# Nanobody substitutions against a DUF2958 domain-containing protein

Target, a DUF2958 domain-containing protein: MTLFFEDEYDQLLENGRNFNEASDDKPVVKLFMTNTNCCWLISEINPEYPEIAFGLCDLGMGFPELGFVDLNELRQARGFFRVLCRDENFEGAYPISVYAEAARNAQRIVTDEASLKEAAIKLKIS

Starting nanobody (VHH): QVQLQESGGGLVQAGGSLRLSCAASGSISNANYVGWYRQAPGKQREFVAISDIRATAYAGSVKGRFTISRDNAKNTVYLQMNSLEPEDTAVYYCNVQDNSGSYWGQGTQVTVSA

This is the structural model for those sequences.
Amino acid sequence: MTLFFEDEYDQLLENGRNFNEASDDKPVVKLFMTNTNCCWLISEINPEYPEIAFGLCDLGMGFPELGFVDLNELRQARGFFRVLCRDENFEGAYPISVYAEAARNAQRIVTDEASLKEAAIKLKIS
Amino acid sequence: QVQLQESGGGLVQAGGSLRLSCAASGSISNANYVGWYRQAPGKQREFVAISDIRATAYAGSVKGRFTISRDNAKNTVYLQMNSLEPEDTAVYYCNVQDNSGSYWGQGTQVTVSA
């Protein structure tokens, strides 16, 4: 089962390749682990070591945060009832910083327009 | 073109510490990523640590024991390795990535004896 379609993988590589201090890419893929509260919004993969991704990480503990994600460790964390899945209905609409702000406010990753819009306004005021 | 040279490896007893250095021939101030990887004989290269302006991450096997840092004024990346275990024995490679490309050092051997 492929976590990324070819066009998503290419976008993730492009984002990682072009990363700089001003970068604030839209997340490309949402991943989740069944029978857990864990999910990830992924915006980049490392062009030299594509097993390392970057995104918004929510481990279901109330502290979603941006960081690097080791995709091999995610695959190894699968178990009898835990399956790592791609959310086929997700489409990134805002920069990942907006998702991070919305998640900080909600203490979990949220993708509804109202939460994202509020977070986007807050980031401009701040 | 940036060249990287690792140093600070060697033989150490389990429980000991080493500090690896990675000297760059040019500025690393604009590097997008700095990192450390390692390869034991007969194994694939594995991730140890990565850092950029946003975040730092470590492989699960080294969390709490290893610390990546850098000194832009000296154009040097560091890996502080504490509480070393025999399983940490490997050649350690420094990596720096910028918009122009990815640069690797030649590696420095770390050997941890029981």

Residues are numbered sequentially along each chain, without an antibody numbering scheme. All complexes were modeled, and every binding outcome is a prediction rather than a measurement.

The site combined a hydrophobic patch (target F19, I52, F54 and F68), the acidic strand residue E44, and a polar loop running from N46 to Y49. The starting binder's CDR2 covered the patch, with its R54 forming a salt bridge to target E44. CDR1 met target F19, while CDR3 and framework residues flanked the loop. Each mutant was made from, and compared with, the best design up to that point, called the working design.

## The hydrophobic patch and the E48 loop

A55Q weakened predicted binding. Binder A55 in CDR2 had rested against target F68, and the mutant could not be placed reliably on the target. A longer, polar side chain may fit poorly beside that ring.

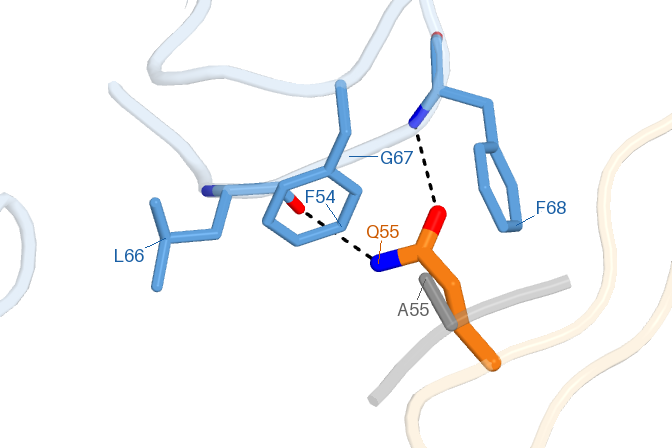
A55Q near target F54, L66, G67 and F68, with the old side chain in gray, the new one in orange and target residues in blue. Throughout, dashed lines are the polar contacts of just the one model drawn; the description keeps to bonds found in a majority of the models.

A57Y+Q97R was expected to enhance affinity greatly and became the working design. In CDR2, A57 had reached only target F68, whereas tyrosine also covered I52, V69 and D70 and hydrogen-bonded to the D70 backbone. In CDR3, Q97 had touched target E48 and hydrogen-bonded to N46. Arginine instead lay against target R17 and P47 and formed a salt bridge with E48, a natural pairing for an exposed carboxylate. Binder Y33 lost its contacts with target E44 and F68. Either substitution, or both, could have produced the gain.

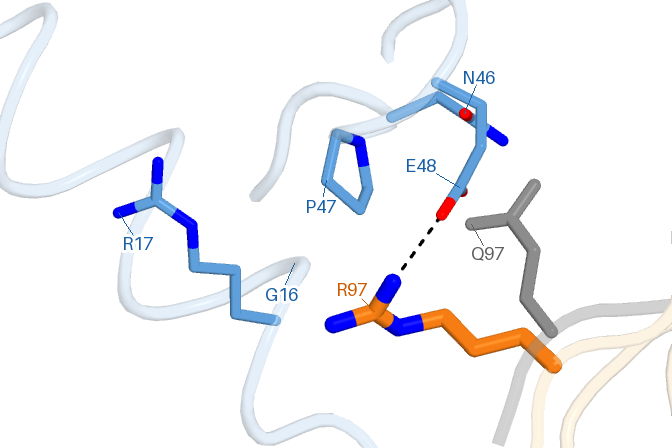
Q97R among target G16, R17, N46, P47 and E48.

With D52L, predicted binding was much weaker. Binder D52 in CDR2 had touched target F19 and F68, but leucine kept only F68 and the nanobody adopted a different pose. Leucine might seem the better partner for aromatic rings, so the aspartate may have had a role, perhaps in shaping CDR2, that its contacts did not reveal.

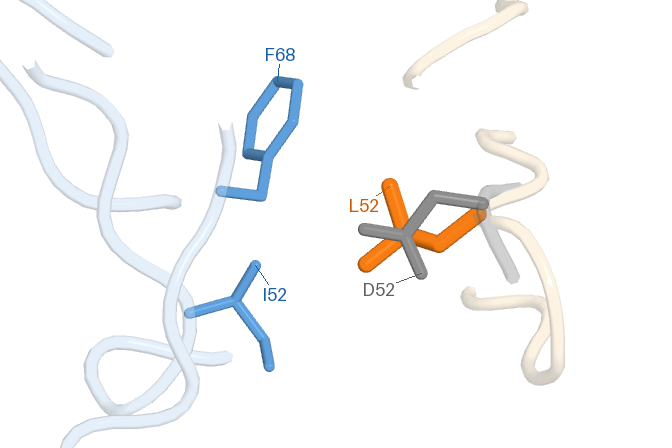
D52L beside target I52 and F68, with the old binder superimposed on the new pose.

## CDR1 and the F19 side of the site

N32V+D52W+R54Q was predicted to weaken binding sharply, and no dependable pose emerged. All three original residues had touched target F19. Binder N32 had also hydrogen-bonded to its backbone, which a valine side chain cannot do, and R54 had supplied the positive charge for target E44, which glutamine lacks. These losses could not be separated from the added bulk of tryptophan.

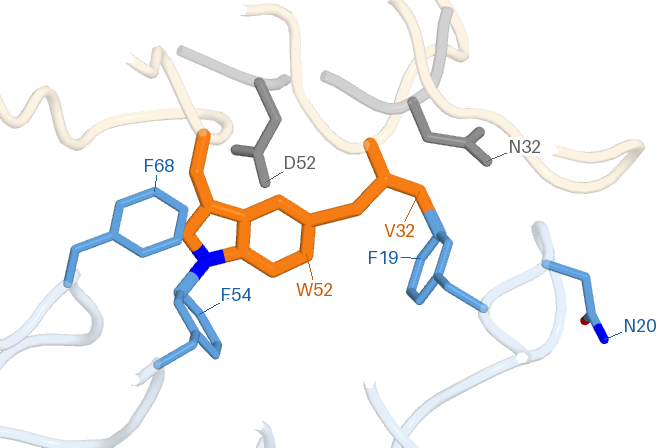
D52W and N32V near target F19, N20, F54 and F68.

S29A left predicted binding essentially unchanged and was not kept at this stage. Neither serine nor alanine at this CDR1 position made lasting contact with the target.

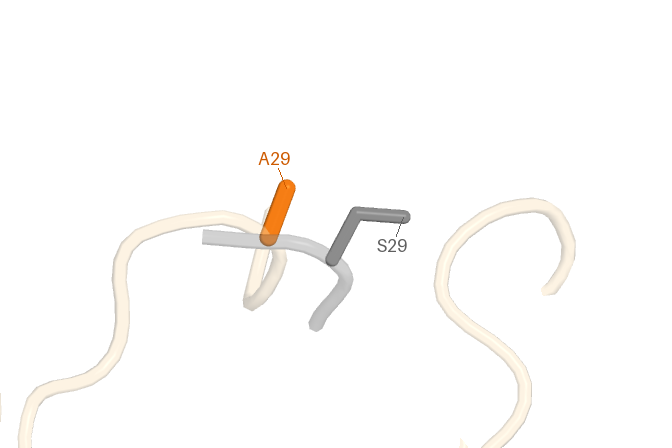
S29A, with no target residue close enough to be drawn.

## CDR3 and CDR2 across the site

For I50N+N95R+R97E, the expected affinity fell steeply and the complex was too uncertain to interpret. Binder I50 had given target F68 a nonpolar partner, while N95 had only grazed target E48. Reversing the charge at 97 replaced the salt bridge partner of E48 with another acid. Repulsion was a plausible cause, although the other substitutions may have contributed.

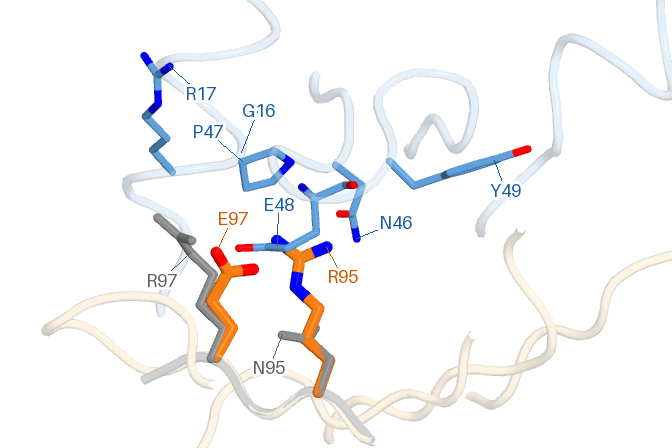
R97E and N95R near target R17, N46, P47, E48 and Y49, with the mutant overlaid on the earlier pose.

D52Q+N99F also gave far weaker predicted binding, with no well-defined pose. Glutamine lengthened and neutralized the binder side chain next to target F19 and F68. Phenylalanine added a ring in CDR3, where N99 had only brushed target F19 and N20. The result agreed with a sensitive position 52 but did not isolate it.

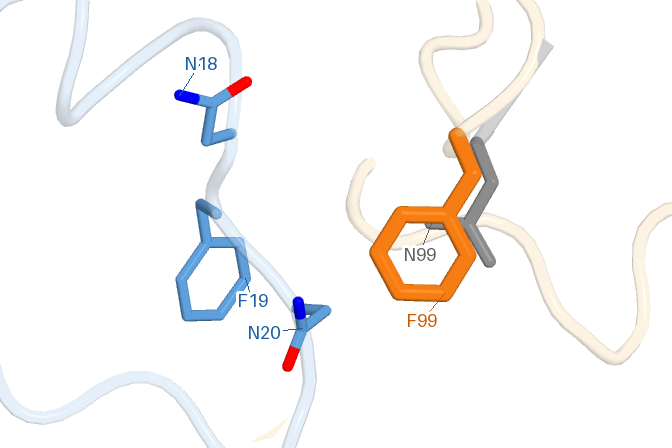
N99F near target N18, F19 and N20, with the mutant overlaid on the earlier pose.

I53A+R54F was expected to reduce affinity severely, and its placement on the target was unresolved. Binder I53 had been marginal to target F19 and E21, whereas R54 had lain against F19 and F54 while pairing with E44. Phenylalanine could in principle suit the rings but cannot complement the acid, making position 54 the likelier source of the loss.

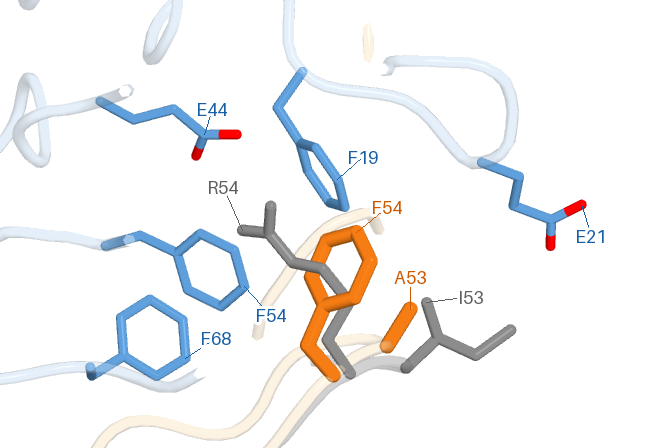
R54F and I53A near target F19, E21, E44, F54 and F68, with the mutant overlaid on the earlier pose.

## CDR2 along the F68–D70 strand

Y57V was predicted to strengthen binding and was carried forward. Valine kept only the contact with target F68, giving up the tyrosine's wider coverage and its hydrogen bond to D70. Elsewhere, binder Y33 gained contact with target N46, binder I50 with target I52, and binder I53 with target F19. The smaller side chain may have let the rest of the interface settle more closely.

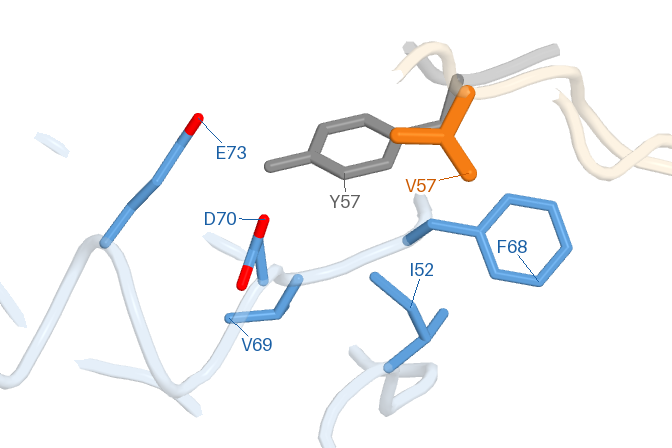
Y57V beside target I52, F68, V69, D70 and E73.

T56Y made no appreciable difference to predicted binding and was set aside. Threonine and tyrosine alike only skimmed target F68, so the ring added little in this part of CDR2. A new hydrogen bond from binder R97 to target N46 brought no evident benefit.

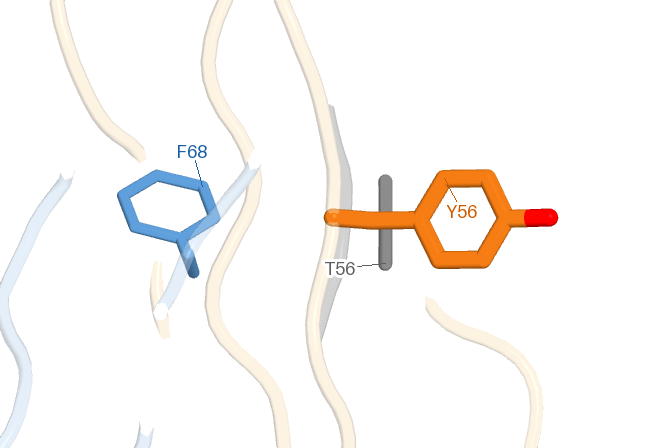
T56Y next to target F68.

Predicted binding was stronger for S29A+V57L+S102G, which became the working design. Leucine extended the nonpolar contact from target F68 to V69. In CDR3, glycine gave up the hydrogen bond from S102 to target E48, and position 29 remained out of contact. The backbones of binder F47 and G60 gained hydrogen bonds to target Y49 and E73, respectively, while binder N32 lost contact with target N20 and binder I53 with target F19. Since S29A had been neutral alone, the gain probably came from position 57, position 102 or both.

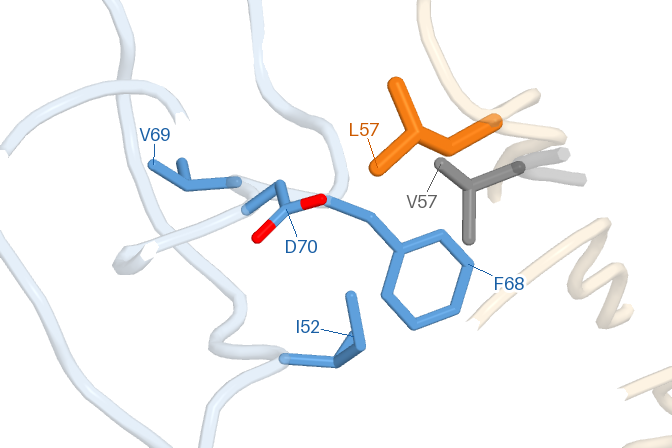
V57L beside target I52, F68, V69 and D70.

Y33I+S51N+L57F was expected to reduce affinity. Binder Y33 had no stable contact by then, and isoleucine only just reached target N46. Asparagine at 51 lost the serine's faint contact with target F68. Phenylalanine at 57 added target I52 and D70 to the leucine's contacts, yet the backbone hydrogen bond from binder F47 to target Y49 disappeared. As with tyrosine, a ring here may have cost some fit elsewhere, though this mutant did not test it alone.

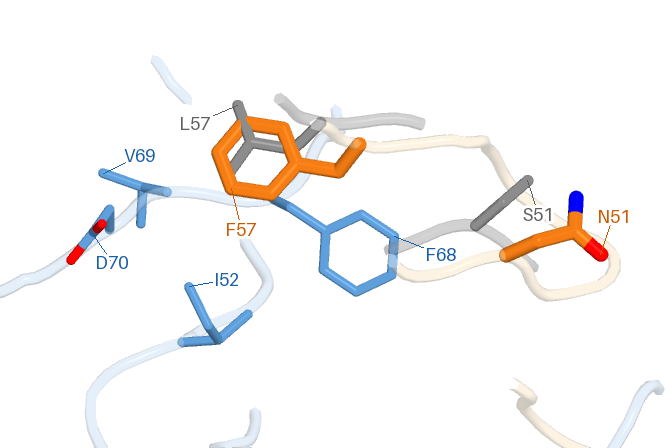
L57F and S51N near target I52, F68, V69 and D70.

## The acidic residues and the neighboring rings

R54K+R97Y made predicted binding far weaker. Lysine retained the positive charge and touched target F19, but lost both target F54 and the salt bridge to E44. Tyrosine lay against target R17, P47 and E48 without the arginine's charge pairing, and a new hydrogen bond from binder W104 to E48 did not compensate. The lost salt bridges were a likely explanation, though their separate contributions were unknown.

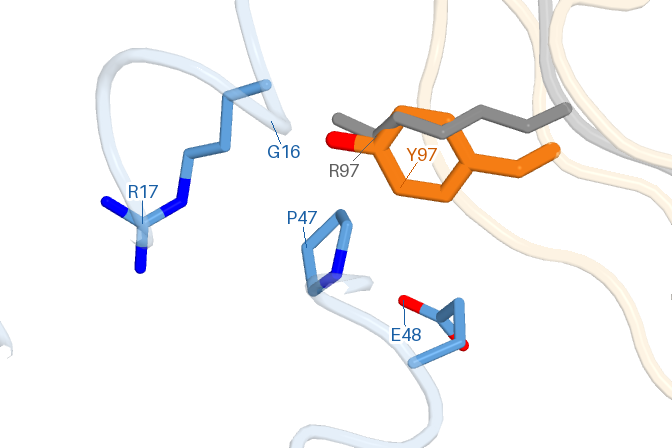
R97Y among target G16, R17, P47 and E48.

D52V caused a large drop in expected affinity. The aspartate had sat against target F19 and F68, and with valine no trustworthy pose was found. Together with D52L, this suggested that neither a smaller nor a larger aliphatic residue could stand in for it.

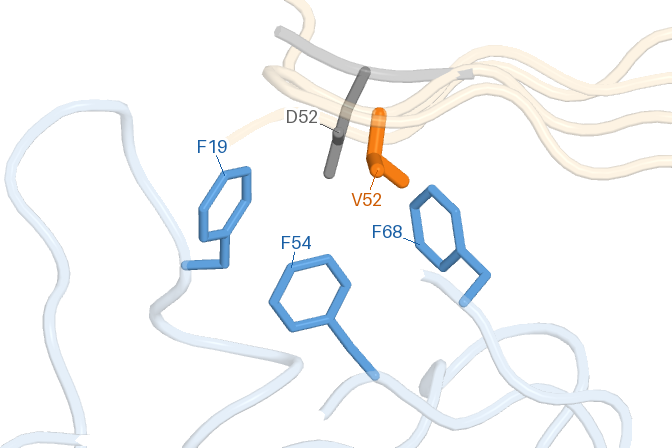
D52V near target F19, F54 and F68, with the mutant overlaid on the earlier pose.

I50L was predicted to weaken binding. Binder I50 in CDR2 had spanned target I52 and F68, whereas leucine reached only F68. The two side chains are isomers, so the position of the branch probably mattered for fitting the patch.

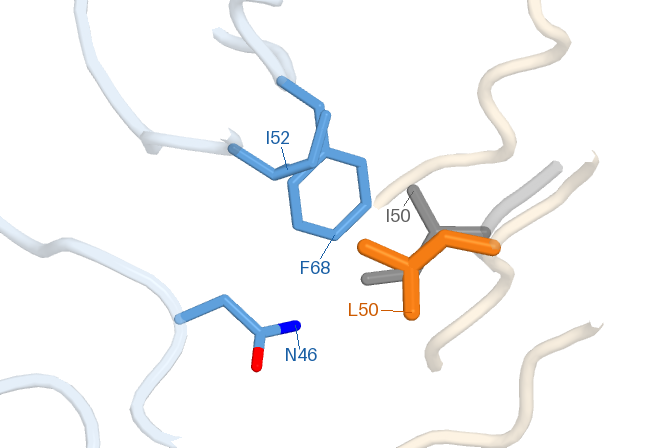
I50L near target N46, I52 and F68.

## The patch edge and the CDR3 rim

Expected affinity was much lower with A55M+L57T+N99E. Methionine and threonine both still met target F68, but position 57 lost V69, and glutamate lost the light contacts of N99 with target F19 and N20. The pose shifted, and the backbone hydrogen bonds from binder F47 and G60 to target Y49 and E73 were lost. Crowding at 55 would fit the A55Q result, but no one substitution could be singled out.

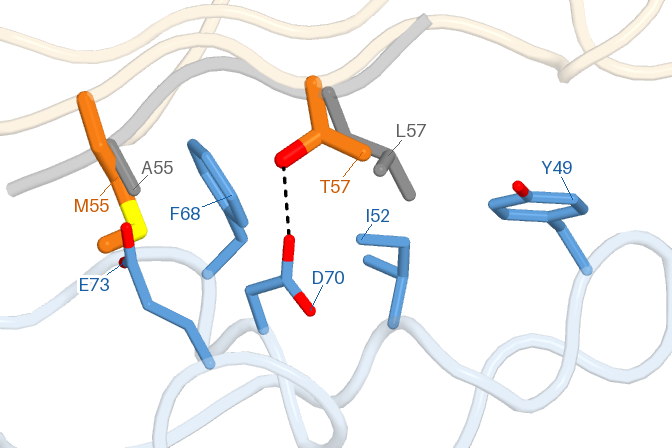
A55M and L57T near target Y49, I52, F68, D70 and E73, with the old binder superimposed on the new pose.

Y33L+L57R+R97Y was predicted to weaken binding greatly and yielded no credible pose. Binder Y33 had no persistent contact to lose. However, arginine put a charge where L57 had covered target F68 and V69, and tyrosine removed the charged partner of target E48. Either change could have disrupted the interface.

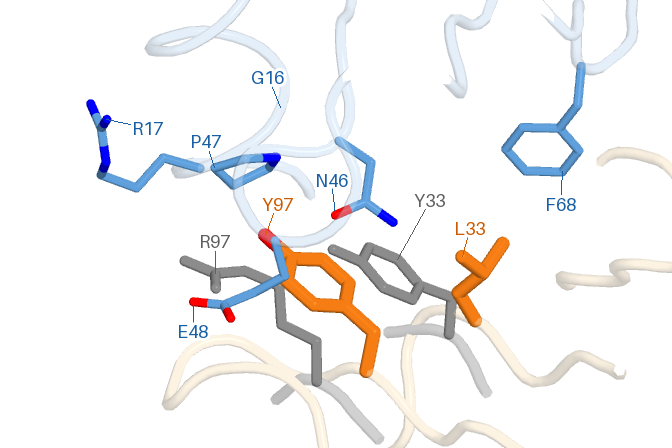
R97Y and Y33L near target R17, N46, P47, E48 and F68.

## The resulting interface

The best design carried S29A+A57L+Q97R+S102G relative to the start. Its predicted binding was far stronger than the starting nanobody's, and its interface was modeled with confidence.

Final nanobody: QVQLQESGGGLVQAGGSLRLSCAASGSIANANYVGWYRQAPGKQREFVAISDIRATLYAGSVKGRFTISRDNAKNTVYLQMNSLEPEDTAVYYCNVRDNSGGYWGQGTQVTVSA

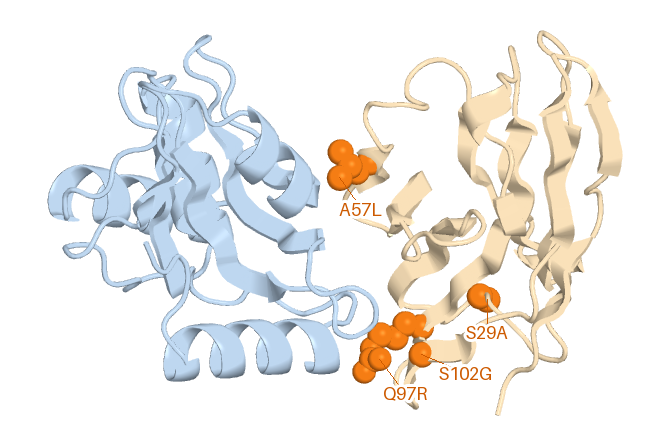
The whole final complex, with the target in pale blue, the binder in pale orange and side chains that differ from the start as orange spheres.

## What the target favored

The predictions favored a closely fitted CDR2 over the target's hydrophobic patch, with isoleucine at binder position 50, aspartate at 52, a small alanine at 55 and a medium aliphatic residue at 57. They also favored arginines at binder positions 54 and 97, paired with target E44 and E48, although neither was tested by a lone substitution. Around these, binder N32 hydrogen-bonded to the target F19 backbone, and framework residues Y37, F47, G60 and W104 met target E48, Y49, I52 and E73. Binder positions 29 and 56 tolerated the changes tried.

The models argued against replacing binder D52, enlarging A55, giving up either arginine or placing an aromatic ring at 57. Even swapping isoleucine for leucine at 50 reduced predicted affinity, so this surface appeared to reward the right side-chain shape more than added bulk or hydrophobicity.